The target is an EAL domain-containing protein from Pseudomonas, and the sequence used may be just one domain of it. The binder is an antibody Fv, with its heavy chain (HC) and light chain (LC) each numbered sequentially.

Target: MSRDGKDTVYCNIQMPLPQGRELLQLVAELRESGKHFALDSVLNEMQHELISSIEFVEEQLSGVGG

Starting binder: VH: QVQLVQSGAEVKKPGSSVKVSCKASGGSINDLIISWVRQAPGQGLEWMGGIMPLLGITNYAQKFQGRVTITADESTSTAYMELSSLRSEDTAVYYCARPELILLSEPGKYAFVLDIWGQGTTVTVSS VL: QSALTQPASVSASPGQSITISCTGTSSDVRLINAISWYQQHPGKAPKLLIFDVTKRPSGVSHRFSGSKSGNTASLTISGLQAEDEADYYCSSSLTTKKFVFGTGTKVTVL

Predicted structure:
């Protein structure tokens, strides 16, 4: 783990599945709006992380991947 | 707009491998999820697997587990699908496509659709 | 076996309407609630035609409409035209880990 540290902000957040789904929806809406171009790389990463984590949790809870 | 451009047609012998490329233009591959879908002559569409390049996460359909490898290279903005131990039944057109998250009318629900497709790569397996 | 079953073919004359069914093979209707439809002309990649059961992407004709009832989704093509002759697939995916395609329907314009 590099601690370059100059201007990096870390945000380690956990949430229940229903809130994860709502957050994913909000992130998708923000990206679709096109009004937050300066944040788009962060929003893209949030979107991918949320998709991956939600799918993992849903698979664990249901035992069915689809 | 993002476009997906695939490598050219391939003719292969049984037992060999094929590696099809899918280059994203108009955007970074790390902004995309990439799925691979094949279609044998006169047959329907069959999902093979996919990759989320940003996180390096791959998923494979059970039918292809052990024979398919999907990778991505951010520096060239290109995804790859490699299918090994080829058989005549693997003769097909191979497509890459982008799953797009869509918000469903029911609040809090979403699904994925394939809204952008590559042009397809014909792979013929014959002796 | 596909979890989504379609009739193999449907035909009608120009100007008529046709309906293509897409039926789930399980009692779980979640797949049907998120149905999309793809149109594929010979030698071409599929094109997204309908998503979220009823919605059309920009540029898709209002002649194409979608509906659902129970464990069946339907695509209706009204005012059938020669260029509608193609293969049609329903599809559903609730995750990136699995995409399900219907068995496909060939539409013939007589």

The site is helical, spanning target residues R21 to E32 and N44 to E59, with hydrophobic L24 and I51 among many polar and acidic side chains. All structures and outcomes here are computed predictions and may not reflect real binding. Each mutant is compared with the reference, the best design so far.

## Mutant 1: LC K97N

LC K97, in CDR-L3, rests against target E55 and forms a salt bridge with E59. K97N is expected to leave affinity about intact. The asparagine loses the bridge and only grazes E55, and HC L101 leaves target I51. New contacts from HC M52, E106 and P107 to target S52, Q25 and E22, respectively, may compensate.

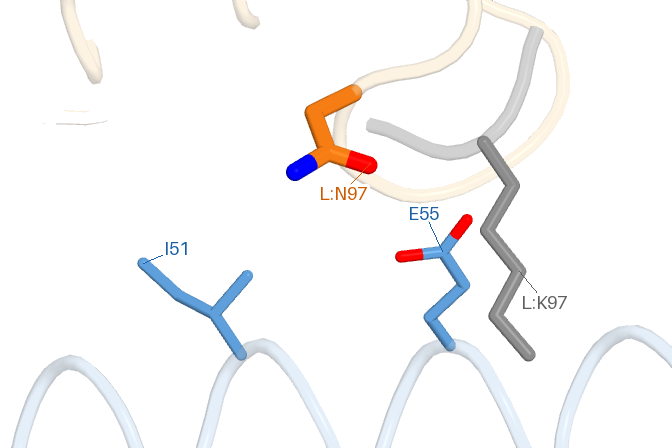
LC K97N near target I51 and E55, with the old binder laid onto the new pose, the old side chain gray, the new one orange and target residues blue. These views use one predicted model apiece and draw its polar contacts as dashes; the text goes by what most predictions agree on, which may be fewer bonds.

## Mutant 2: HC K109T

HC K109, in CDR-H3, only brushes target R21. Following K109T, the target is predicted to be bound better, and this becomes the reference. The threonine lightly touches R21 and Q25, while HC D31 loses its hydrogen bond to target N44. The gain may come from removing a positive charge beside the arginine.

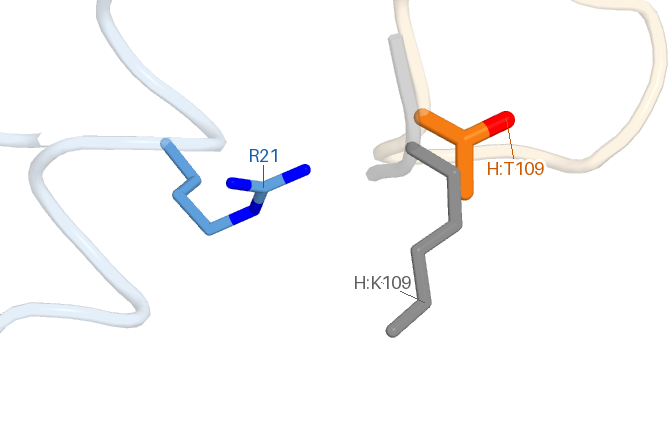
HC K109T beside target R21.

## Mutant 3: LC K97N with HC T109

K97N returns on the new reference, where LC K97 still meets target E55 and E59. This time the modelled effect is detrimental. The asparagine skims both glutamates, and HC D31 regains its bond to target N44. The lost salt bridge probably shows because the compensating contacts of mutant 1 do not appear.

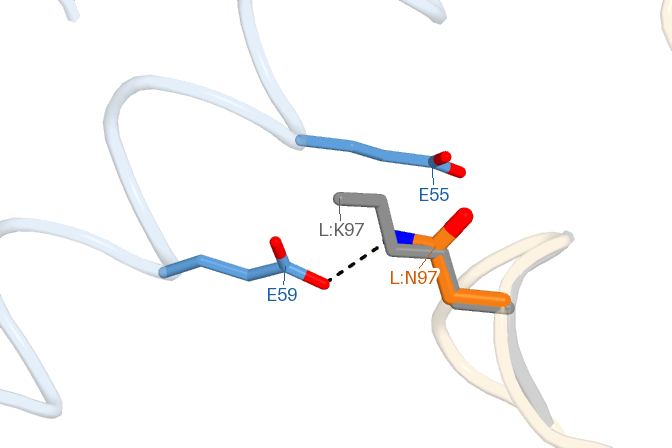
LC K97N with target E55 and E59.

## Mutant 4: HC D31E and G108S

HC D31, in CDR-H1, grazes target N44 and H48, while HC G108 makes a backbone hydrogen bond to target Q25. D31E with G108S is a predicted improvement, and both are carried forward. Neither new residue makes more than light contact, but HC T109 now hydrogen-bonds to target R21 and, through backbone, to Q25, and HC Y110 settles against Q25. CDR-H3 may be better seated, though neither substitution can be credited alone.

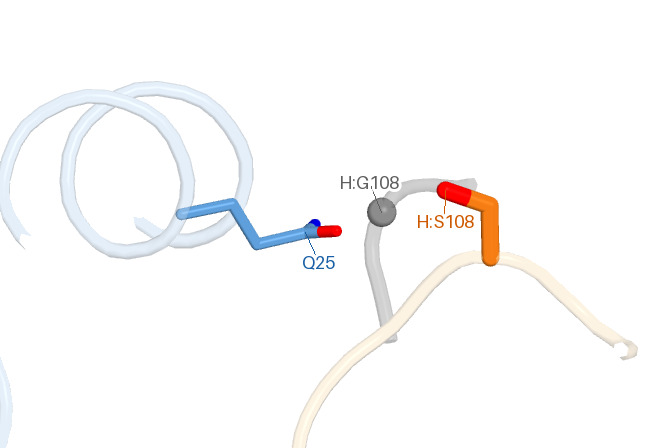
HC G108S near target Q25, with the old binder laid onto the new pose.

## Mutant 5: LC T95N

LC T95 lies against target E55. What T95N produces in the model is weaker binding. The asparagine keeps that contact, so the contacts do not explain the loss; a larger amide may simply fit less well.

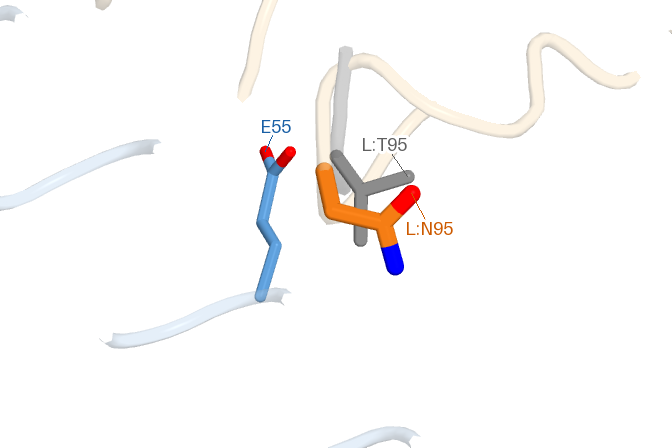
LC T95N against target E55.

## Mutant 6: HC N30L and LC T96F

HC N30 brushes target N44 and H48, and LC T96 holds target E55 through backbone and side-chain hydrogen bonds. N30L with T96F is expected to lower affinity sharply. The leucine stays peripheral, while the phenylalanine lies against I51 and E55 without those bonds. The pose shifts, costing HC L55 its contact with target H48, and HC T109 and Y110 their bonds to Q25 and R21, respectively. Losing the hold on E55 is a plausible cause, but the substitutions are not tested separately.

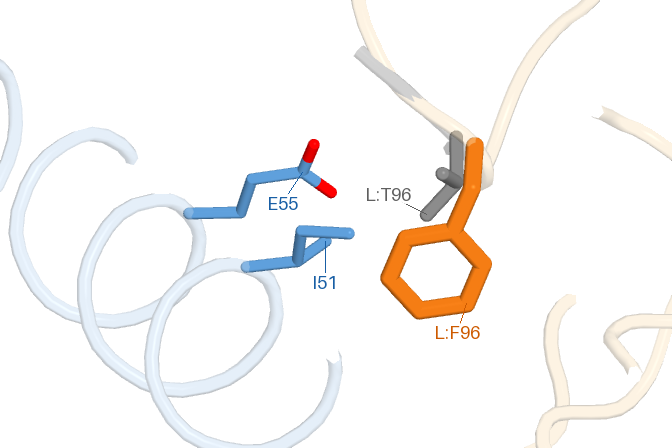
LC T96F with target I51 and E55.

## Mutant 7: HC M52R

HC M52, in CDR-H2, nestles against target H48, I51 and S52. After M52R, the target is predicted to be bound far worse. The arginine keeps S52 and forms a salt bridge with E55, but abandons H48 and I51. LC T96 no longer sits snugly on E55, and CDR-H3 loses contacts with R21 and Q25. The new charge pair apparently cannot replace the methionine's nonpolar fit.

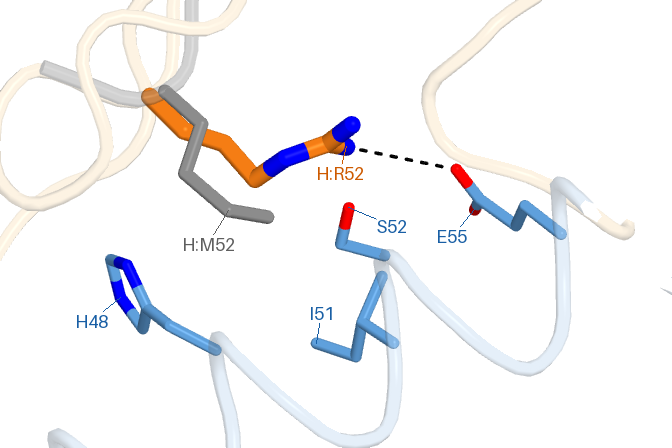
HC M52R among target H48, I51, S52 and E55.

## Mutant 8: LC T95S

LC T95, which touches target E55, now becomes serine. The computed effect is roughly neutral, and the threonine stays. Serine keeps the contact, suggesting that the methyl group is dispensable and that a small hydroxyl residue suits this position better than asparagine.

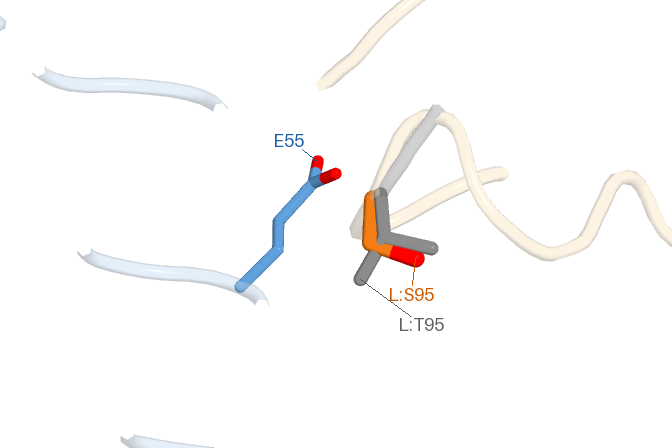
LC T95S against target E55.

## Mutant 9: HC Y110K

HC Y110 hydrogen-bonds to target R21 and lies across R21, L24 and Q25. Y110K is a large predicted regression. The complex cannot be placed reliably, so new contacts cannot be read. Lysine presumably lacks the ring's broad surface, and it would put a positive charge back near R21.

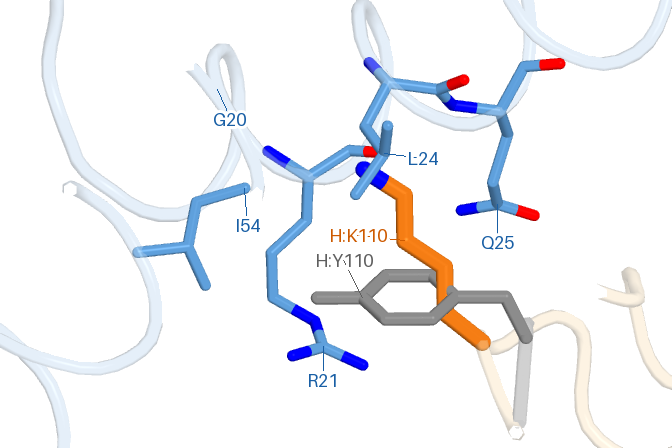
HC Y110K laid onto the earlier pose, near target R21, L24 and Q25.

## Mutant 10: HC L101Y and T109V

HC L101 spans target L24 and I51, while HC T109 hydrogen-bonds to R21 and Q25. L101Y with T109V produces much weaker predicted binding, with no trustworthy binding mode. Tyrosine may crowd the hydrophobic patch, and valine lacks the hydroxyl to bond with R21. Either or both could be responsible.

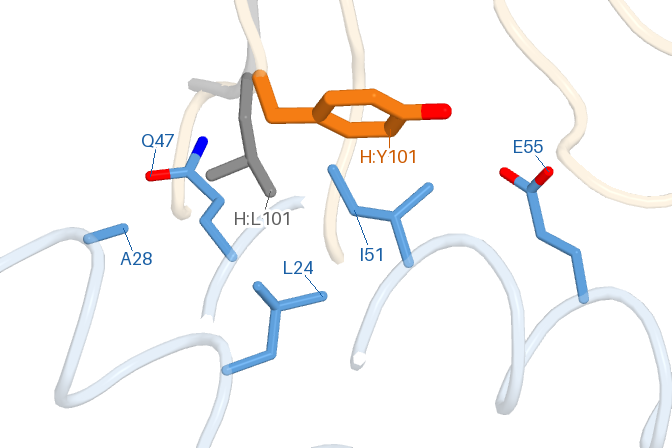
HC L101Y laid onto the earlier pose, near target L24, A28 and I51.

## Mutant 11: HC L103Y

HC L103 sits against target Q25, A28 and E29. L103Y is expected to reduce affinity greatly, and the pose becomes uncertain. Leucine can approach the helix closely over the small A28, where a long, rigid ring probably does not fit.

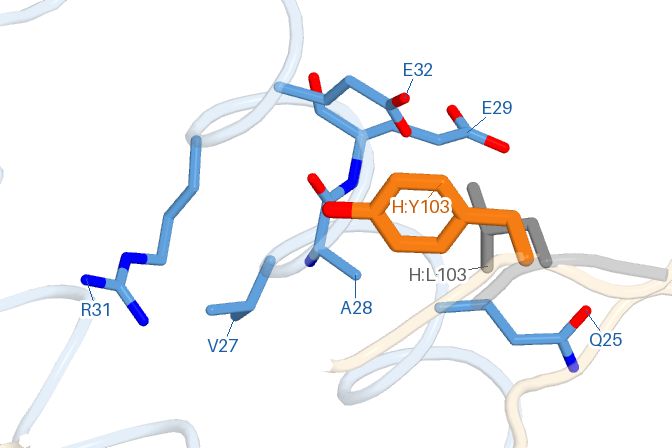
HC L103Y laid onto the earlier pose, near target Q25, A28 and E29.

## Mutant 12: HC Y110L

HC Y110, covering target R21, L24 and Q25, now becomes leucine. Following Y110L, the target should be bound far worse according to the model, which finds no dependable pose. Since leucine is uncharged, charge alone is unlikely to explain the lysine result. Both lack the aromatic ring and the hydroxyl, and these mutants cannot say which matters more.

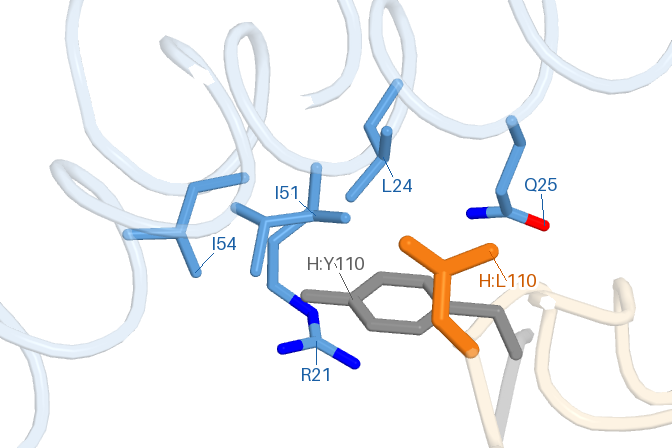
HC Y110L laid onto the earlier pose, near target R21, L24 and Q25.

## Mutant 13: HC P99L

HC P99, at the base of CDR-H3, has no persistent contact with the target. The predicted effect of P99L is favorable, and it joins the reference. The leucine makes no steady contact either. HC E31 gains a backbone hydrogen bond to target N44, while HC Y110 leaves Q25. The benefit is probably indirect, perhaps because replacing proline lets the loop relax.

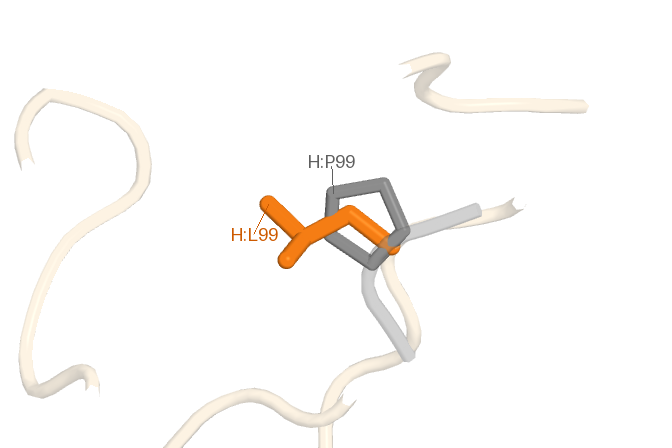
HC P99L, with no target residue close enough to be drawn.

## Mutant 14: HC L101S

HC L101, bridging target L24 and I51, is now changed on its own. L101S is a steep regression in the predictions, leaving the pose unresolved. Serine is likely too small and polar to cover the patch. Mutant 10 hints that a bulky ring is no substitute either, although it carries a second substitution.

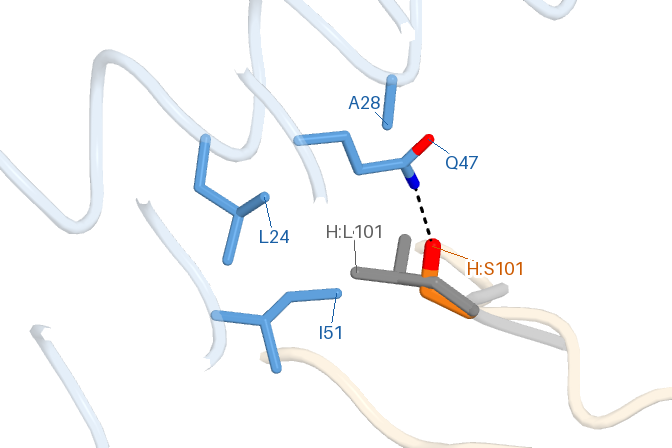
HC L101S laid onto the earlier pose, near target L24, A28 and I51.

## Mutant 15: LC T95V and K97R

LC T95 touches target E55, and LC K97 pairs with E59. T95V with K97R gives much weaker computed binding. The valine contacts E55 and E58, while the arginine lies against I51 and E55 and moves the salt bridge to E55. The bonds from HC E31 to target N44 and from HC T109 to R21 disappear. The redirected charge or the lost hydroxyl may unsettle the interface, but their effects cannot be separated.

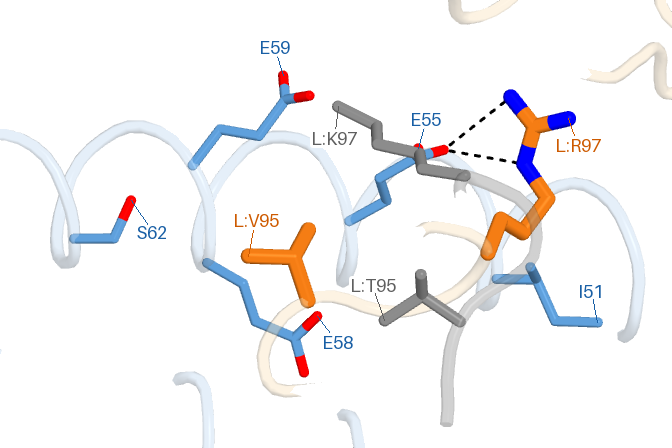
LC T95V and K97R near target I51, E55, E58 and E59.

## What the target wants

The best design is mutant 13, carrying HC D31E, P99L, G108S and K109T. It is predicted to bind far better than the starting Fv, with a confidently modelled interface.

Final binder: VH: QVQLVQSGAEVKKPGSSVKVSCKASGGSINELIISWVRQAPGQGLEWMGGIMPLLGITNYAQKFQGRVTITADESTSTAYMELSSLRSEDTAVYYCARLELILLSEPSTYAFVLDIWGQGTTVTVSS VL: QSALTQPASVSASPGQSITISCTGTSSDVRLINAISWYQQHPGKAPKLLIFDVTKRPSGVSHRFSGSKSGNTASLTISGLQAEDEADYYCSSSLTTKKFVFGTGTKVTVL

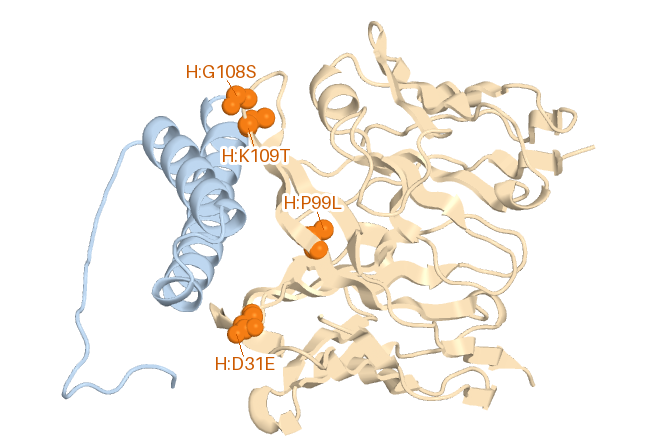
The final complex, with the target pale blue, the binder pale orange and side chains that differ from the start as orange spheres.

The predictions favor a closely fitted nonpolar core: HC L101 across target L24 and I51, HC L103 over A28, and HC M52 against H48 and I51. HC L54 and L55 near target H48, and HC F112 on I51, extend this surface but are untested.

At one edge, they favor tyrosine at HC 110 against target R21 and L24, and threonine rather than lysine at HC 109, with HC S108 bonding to Q25. At the acidic edge, they favor threonine or serine at LC 95, the hydrogen bonds of LC T96 to target E55, and LC K97 reaching E59. Behind the interface, leucine is preferred to proline at HC 99.

They argue against shrinking HC L101, enlarging HC L103, replacing HC Y110 with lysine or leucine, and trading established contacts for a salt bridge to target E55. The predicted gains all come from substitutions around the core that leave its side chains in place.